# Substitutions in a minibinder against a TonB-dependent receptor plug protein

The target is a TonB-dependent receptor plug domain-containing protein from Hymenobacter sp. APR13, possibly a single domain of it.

Target sequence: MGPRQAPGTIQLSQDLVLLANQTIAVRDLKSIVVTSDQYAGAVRGRGVSSGAGNIVLTYKSAAREAAFPVVIQSAQELQLLRDLSAYWRSQQVTALVMD

Starting binder, 69 residues: MARRLTEAEREFIALWEARGGSGPPLILRGLPADSPEARRAYRRNKRRRRRAIREYLSSPEGRRAARRR

Here is the predicted structure of the unmutated complex.
């Protein structure tokens, strides 16, 4: 059995990031950067992308970061992340998606 | 039926609905924090992330966002 929690989900909205046992307000964040190997199953050159990556947060109140591993499972999820990132940038959050 | 939502999940849904959220939240699958793939991806992208943030903050868009505070 997994040591911590069942394989979790991460819920993202305009105002909130919901992780396992915590809710993080986007207004408390200095930056939100998502990295990924595109999305799972995407074809690139001689290979297939895993979609694996991280959501990395930095906080306004502390000089530290928290990283949460994720899998981006489709082109649609990747595009929704880009759309949400653009919204966050419009709210003066340093938000980037790096695939 | 979803039998038991955690308090955090109920709070999130209530806030989203109270603000008239347009569409469901984006739900992503997590990976175990101790997976070798996850750790490798984090290390591989660390420098890239820091550079990308710096470049954004130096760009016209990033400067405008900083100015509006």
């Amino acid at each position: 059995m997994g040591p911590r929690q069942a394989p979790g989900t991460i819920q993202l909205s305009q105002d909130l990031v919901l992780l396992a046992n915590q809710t993080i307000a986007v207004r408390d964040l200095k930056s939100i950067v998502v990295t990924s190997d595109q999305y799972a199953g995407a074809v690139r050159g001689r290979g297939v992308s895993s979609g694996a990556g991280n959501i990395v947060l930095t906080y306004k109140s502390a000089a530290r970061e928290a990283a949460f591993p994720v899998v981006i499972q489709s082109a649609q999820e990747l595009q929704l992340l880009r759309d949400l990132s653009a919204y966050w940038r419009s709210q003066q959050v340093t938000a980037l998606v790096m695939d | 039926m979803a039998r038991r939502l955690t308090e955090a999940e109920r709070e999130f849904i209530a806030l989203w609905e109270a603000r008239g959220g347009s569409g469901p939240p984006l739900i992503l699958r997590g990976l175990p924090a101790d997976s070798p793939e996850a750790r490798r991806a984090y290390r591989r992208n660390k420098r890239r992330r820091r550079r990308a943030i710096r470049e954004y903050l130096s760009s016209p868009e990033g400067r405008r966002a900083a100015r509006r505070r």

The target's site includes a strand edge at Ile10 to Leu12, a helix bearing Leu80 and Leu81, and a strand surface around Val33 and Val56. The binder's short strand pairs with that edge, its second helix crosses that surface, and its first helix lies near target Leu16. All structures and binding changes here are computed, not measured.

## Step 1: Arg19 to Trp, Ile27 to Val

By the model's reckoning, the variant with Arg19 to Trp and Ile27 to Val binds about as well as the running best, the starting design. Trp19 gives up a salt bridge to target Asp15 but also removes a positive charge near target Arg27, effects that may cancel. Val27 keeps isoleucine's packing against target Thr9 and Gln11. Neither is kept.

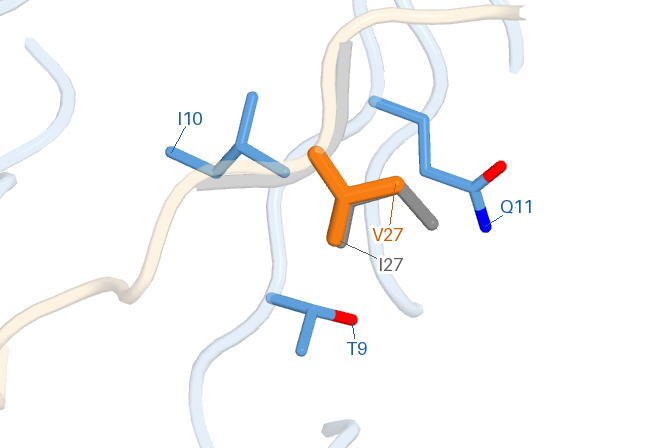
Ile27 to Val beside target Thr9, Ile10 and Gln11, with the old side chain gray, the new one orange and target residues blue. Each close-up shows one of several predicted models, with close polar atoms joined by dashes; a bond that most other predictions lack is treated as absent in the text.

## Step 2: Arg49 to Tyr

Arg49 to Tyr leaves the binder's predicted hold much looser. In the second helix, arginine lies across target Val33 and Val56 and forms a salt bridge with target Glu65. Tyrosine keeps the packing but offers only a neutral hydrogen bond, and binder Tyr42 loses its own bond to Glu65. The spot seems to suit a long, greasy stem with a positive tip, and Arg49 stays.

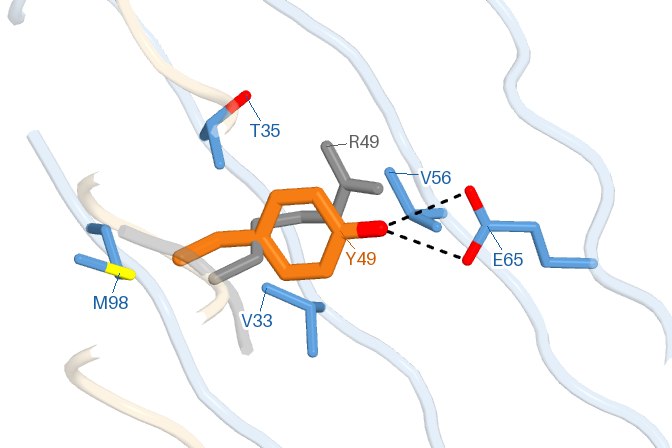
Arg49 to Tyr with target Val33, Thr35, Val56 and Glu65.

## Step 3: Arg29 to Tyr

Due to Arg29 to Tyr, the modelled interaction is undermined. This loop residue retains its backbone bond to target Val71 and its contact with target Gln73, and adds target Thr9. Binder Glu37 slips off target Ala52, but the contacts do not clearly explain the loss. Arginine stays.

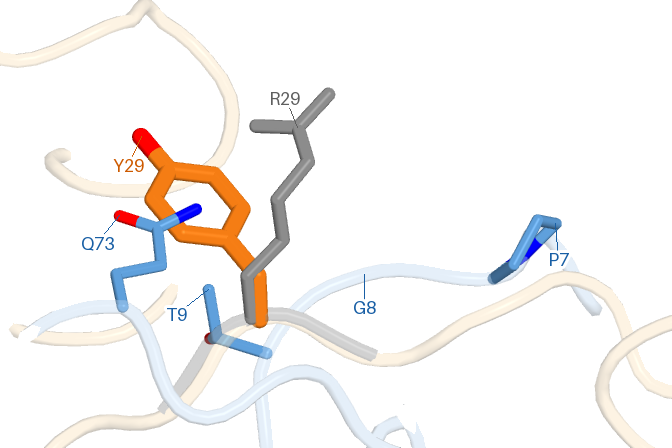
Arg29 to Tyr with target Thr9 and Gln73.

## Step 4: Ala8 to Arg, Ile13 to Val

Ala8 to Arg with Ile13 to Val is worth a look, because it scarcely moves predicted binding. Both sit in the first helix. Arg8 rests on target Leu18, which alanine only grazed, while position 13 has no lasting contact either way. Neither is kept.

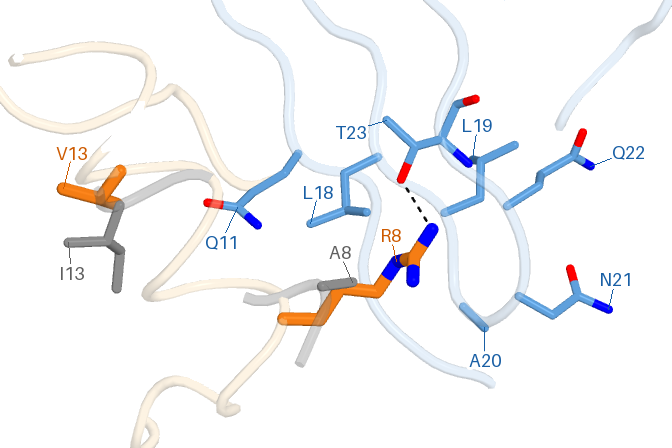
Ala8 to Arg and Ile13 to Val near target Gln11 and Leu18, with the old binder laid onto the new pose.

## Step 5: Phe12 to Trp

Phe12 to Trp may leave the binder about equally potent in the prediction. Phenylalanine packs against target Gln11, Ser13, Leu16 and Leu18, whereas tryptophan finds no settled partner. Losing so much at no evident cost suggests that the first helix contributes little. Phe12 stays.

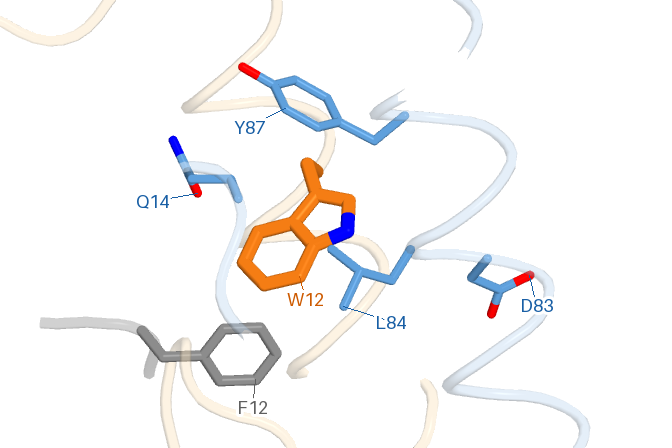
Phe12 to Trp near target Gln14, Asp83, Leu84 and Tyr87, with the old binder laid onto the new pose.

## Step 6: Leu28 to Ala, Tyr56 to Leu

By the model's reckoning, Leu28 to Ala with Tyr56 to Leu gives a far weaker binder, with no reliable placement on the target. Strand residue Leu28 had packed against target Ile72, Glu77 and Leu81, and helical Tyr56 against target Arg89, Thr94 and Leu96. Shrinking both probably removes too much buried surface, though their shares cannot be separated. Both are discarded.

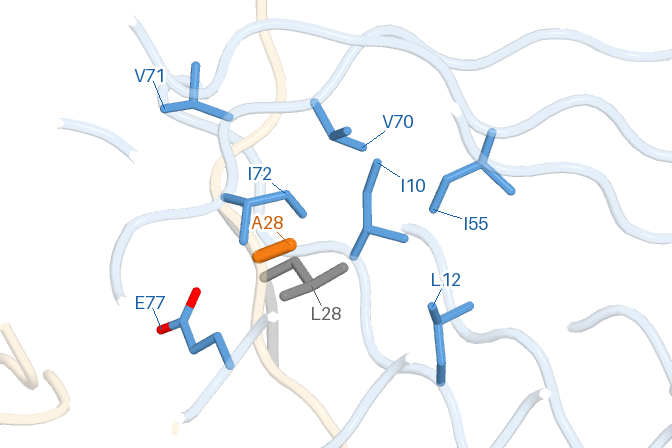
Leu28 to Ala with target Ile10, Val70, Ile72 and Glu77.

## Step 7: Arg68 to Thr

Arg68 to Thr leaves the computed hold essentially as it was. Near the binder's C-terminus, threonine settles against target Gln92, which arginine only brushed. This peripheral contact seems to matter little, and the substitution is dropped.

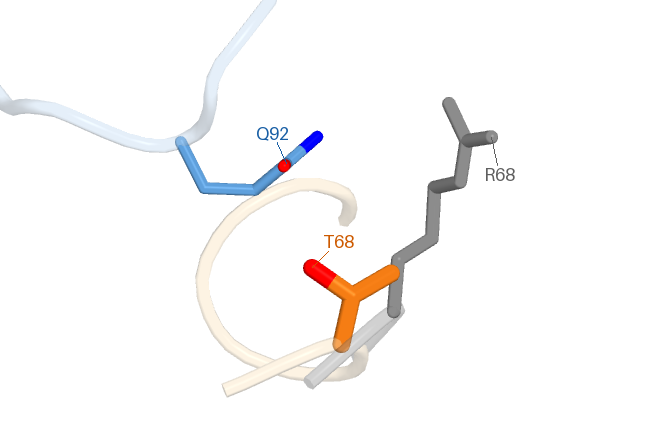
Arg68 to Thr beside target Gln92.

## Step 8: Glu9 to Val, Pro25 to Tyr, Tyr42 to His, Ala65 to Gln

Due to Glu9 to Val, Pro25 to Tyr, Tyr42 to His and Ala65 to Gln, the predicted interaction is severely undermined. Tyr42 had packed against target Asn54 and Ala67 and bonded to target Glu65; the shorter histidine merely grazes Asn54. Val9 has no stable contact, Tyr25 meets target Ser13, and Gln65 bonds to the backbone of target Gln92 and Val93. Losing Tyr42 is a plausible cause, but the pose also shifts. None is kept.

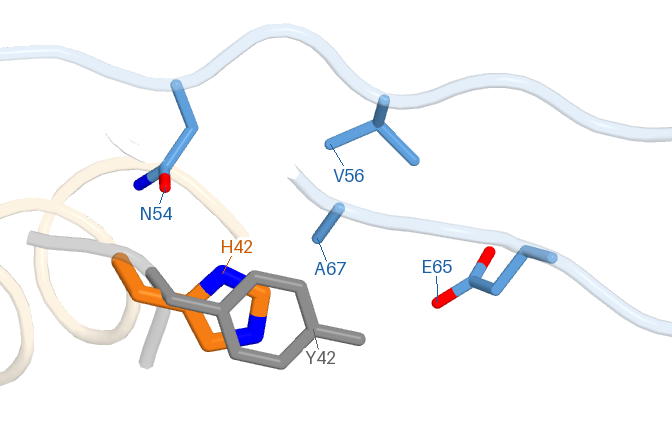
Tyr42 to His with target Asn54, Val56, Glu65 and Ala67.

## Step 9: Ala41 to Ser

Ala41 to Ser is worth a look, because it improves predicted binding. In the second helix, alanine only skims target Asn54; serine also lightly touches target Thr35, Ala52 and Gly53. A small hydroxyl may suit this partly polar patch, although no hydrogen bond appears. Binder Arg19 also gains contact with target Leu16 and Thr23. This variant becomes the running best.

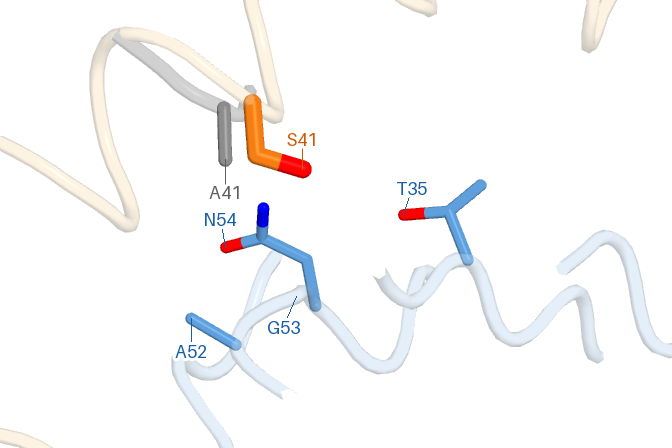
Ala41 to Ser with target Thr35, Ala52, Gly53 and Asn54.

## Step 10: Leu26 to Val, Leu31 to Arg

Leu26 to Val with Leu31 to Arg may render the binder less potent in the model. Val26 keeps its backbone bond to target Leu12 but trades packing on that residue for target Leu84. Arg31 preserves leucine's loop contacts and adds bonds to the backbone of target Gly53 and Val70, while binder Glu37 loses its bond to target Ser50. Extra hydrogen bonds do not ensure a net gain, and neither substitution is kept.

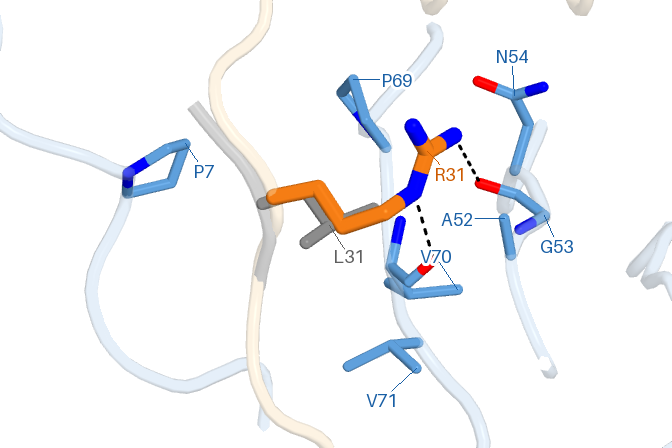
Leu31 to Arg with target Gly53, Pro69, Val70 and Val71.

## Step 11: Ser22 to Ile, Pro25 to Ser, Leu28 to Ala, Arg67 to Leu

By the model's reckoning, the variant with Ser22 to Ile, Pro25 to Ser, Leu28 to Ala and Arg67 to Leu is weaker than the running best. Ala28 still pairs with the backbone of target Ile10 but loses its packing against target Val70, Ile72 and Glu77. Ile22 bonds to target Gln14 through its backbone, Ser25 makes only glancing contacts, and position 67 has no steady partner. As in step 6, an underfilled pocket is a likely contributor. All are discarded.

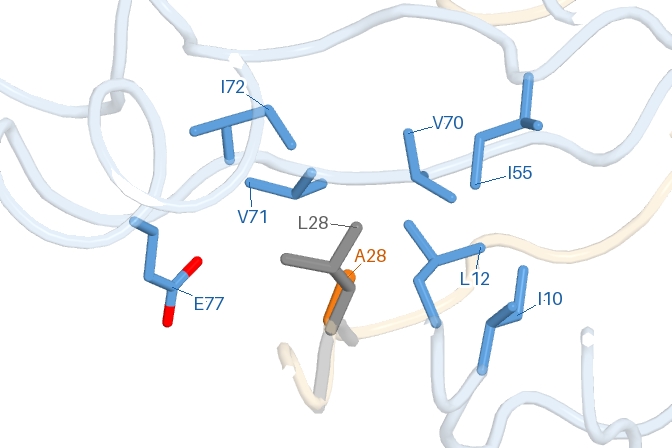
Leu28 to Ala with target Val70, Ile72 and Glu77.

## Step 12: Leu28 to Trp, Leu31 to Asn

Leu28 to Trp with Leu31 to Asn leaves the predicted hold about as it was. In a shifted pose, tryptophan reaches target Leu12, Ile55, Leu80 and Leu81 and bonds to target Glu77. Polar Asn31 loses leucine's packing on target Pro69 to Val71 and its backbone bond. A gain may be offsetting a loss. Neither is kept.

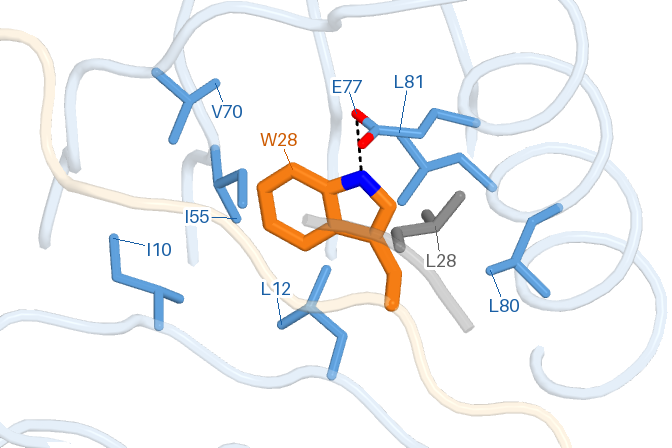
Leu28 to Trp with target Leu12, Ile55, Glu77 and Leu81, with the old binder laid onto the new pose.

## Step 13: Gly20 to Asn, Leu26 to Ala, Asn45 to Gln, Arg50 to Asp

Due to Gly20 to Asn, Leu26 to Ala, Asn45 to Gln and Arg50 to Asp, the modelled interaction is greatly undermined. Leu26 had packed against target Leu12, Leu80 and Leu81; alanine reaches only Leu81, and the pose shifts. Gln45 still meets target Thr35, while Asn20 and Asp50 have no lasting contacts. Lost hydrophobic packing is a reasonable but unproven explanation. None is kept.

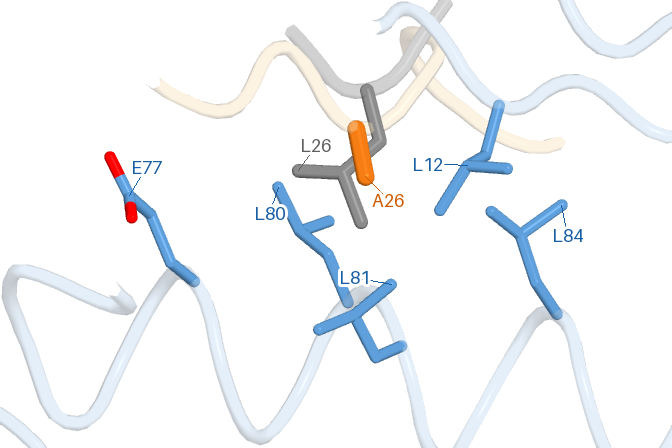
Leu26 to Ala with target Leu12, Leu80 and Leu81.

## Step 14: Leu26 to Phe, Leu28 to Tyr, Arg29 to Gly, Glu37 to Gln

Combining Leu26 to Phe, Leu28 to Tyr, Arg29 to Gly and Glu37 to Gln is worth a look, because it sharply impairs predicted binding. Both rings pack extensively around target Leu12 and Leu81. However, Gly29 loses the backbone bond to target Val71, and Gln37 loses the bond to target Ser50. Those losses may dominate, or paired rings may crowd the pocket. All are discarded.

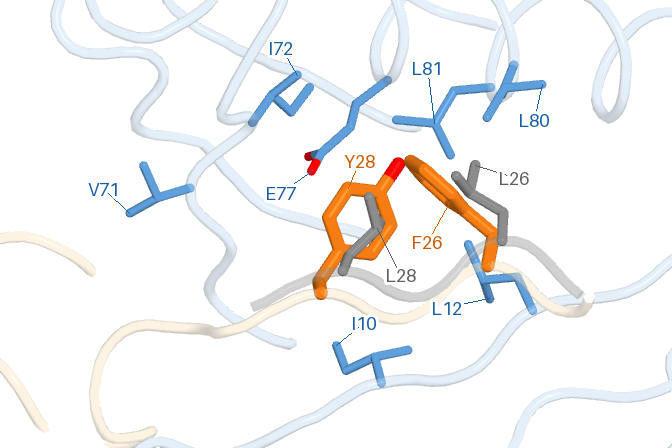
Leu28 to Tyr and Leu26 to Phe with target Leu12, Ile72, Leu80 and Leu81.

## Step 15: Ser22 to Tyr, Arg68 to Ala

Ser22 to Tyr with Arg68 to Ala may render the binder more potent, the model predicts. Tyr22 gives up serine's hydrogen bond to target Gln14, and Ala68 only brushes target Gln92. The first helix changes partners, with binder Glu9 meeting target Tyr87 and binder Phe12 meeting target Asp83. The contacts offer no clear reason for the gain. Both substitutions enter the running best.

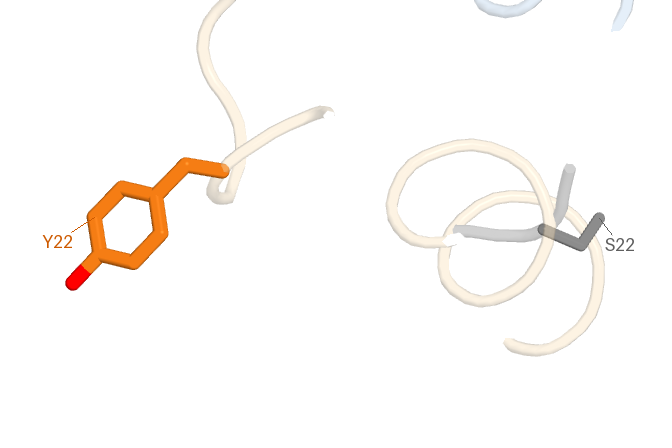
Ser22 to Tyr, with the old binder laid onto the new pose and no target residue close enough to draw.

## Step 16: Arg39 to Gln

By the model's reckoning, the Arg39 to Gln variant is about as good as the running best. Neither side chain at this second-helix position engages the target, which probably explains the indifference to charge. Arg39 stays.

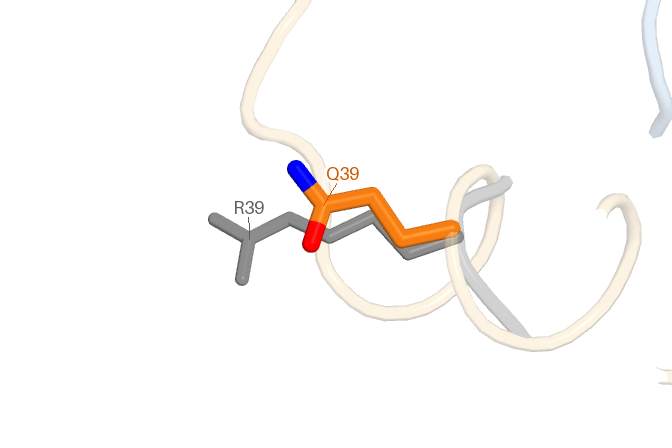
Arg39 to Gln, with no target residue close enough to draw.

## Step 17: Tyr22 to Lys, Pro25 to Leu, Ile53 to Val, Leu57 to Glu

Tyr22 to Lys, Pro25 to Leu, Ile53 to Val and Leu57 to Glu leave the predicted hold tighter. Glu57 packs against and hydrogen-bonds to target Thr94, which leucine hardly reached. Val53 keeps contact with Thr94 but releases target Val33, while Lys22 and Leu25 touch the target only lightly. Binder Glu9 also gains bonding to target Thr9. The new polar contacts may help, but credit belongs to the set, which becomes the running best.

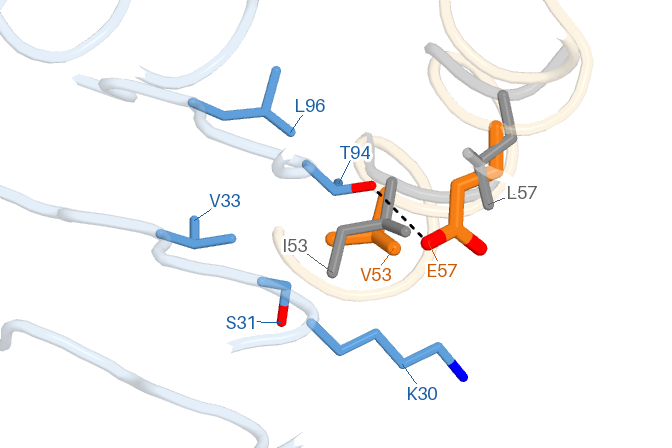
Ile53 to Val and Leu57 to Glu with target Val33, Thr94 and Leu96.

## Step 18: Lys22 to Glu

Under Lys22 to Glu, the computed interaction is essentially undisturbed. Both side chains merely skim target Gln14, so charge seems unimportant at this loop position. Lys22 stays.

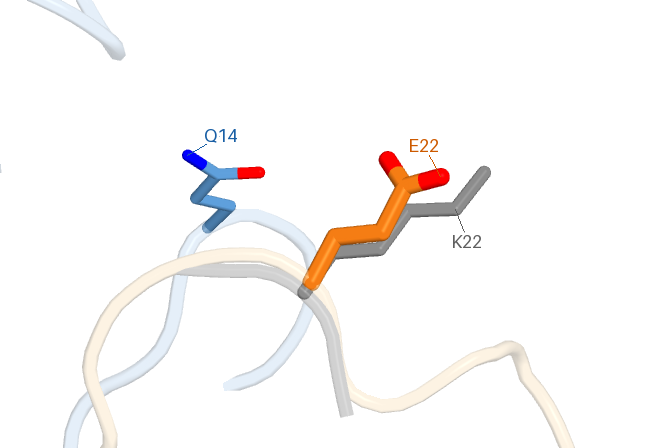
Lys22 to Glu beside target Gln14.

## What the target wants from a binder

The best design comes from step 17 and is predicted to bind far better than the start, with a confidently modelled interface. It carries Ser22 to Lys, Pro25 to Leu, Ala41 to Ser, Ile53 to Val, Leu57 to Glu and Arg68 to Ala.

Final binder: MARRLTEAEREFIALWEARGGKGPLLILRGLPADSPEARRSYRRNKRRRRRAVREYESSPEGRRAARAR

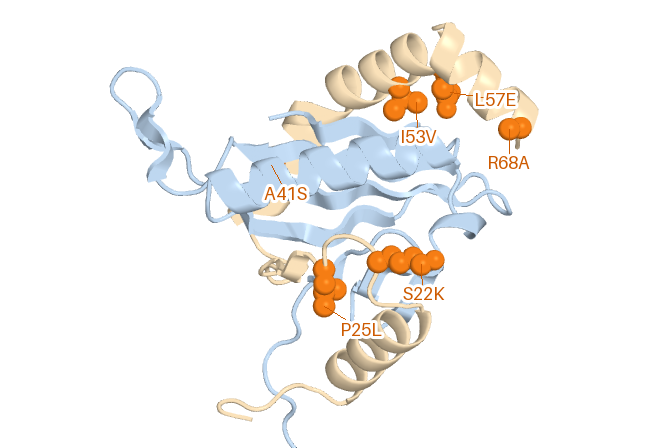
The final complex, with the target pale blue, the binder pale orange and side chains that differ from the start as orange spheres.

The predictions favor preserving the backbone bonds from binder Leu26, Leu28, Arg29 and Leu31 to target Leu12, Ile10, Val71 and Pro69. Positions 26 and 28 appear to need substantial hydrophobic side chains, and leucine serves at both, as it does at 31. Alanine at 26 or 28 occurs only in weaker combinations, and larger rings bring no demonstrated gain.

Along the second helix, the clearest predicted preferences, each tested alone, are arginine over tyrosine at 49, facing target Glu65, and serine over alanine at 41. Grouped substitutions more tentatively support Glu37 near target Ser50, Tyr42 near target Glu65, Tyr56 on target Leu96 and Glu57 beside target Thr94. Binder positions 12, 22, 39 and 68 look tolerant. The predictions argue against removing the Arg49 salt bridge, putting tyrosine at 29, or shrinking the strand's leucines.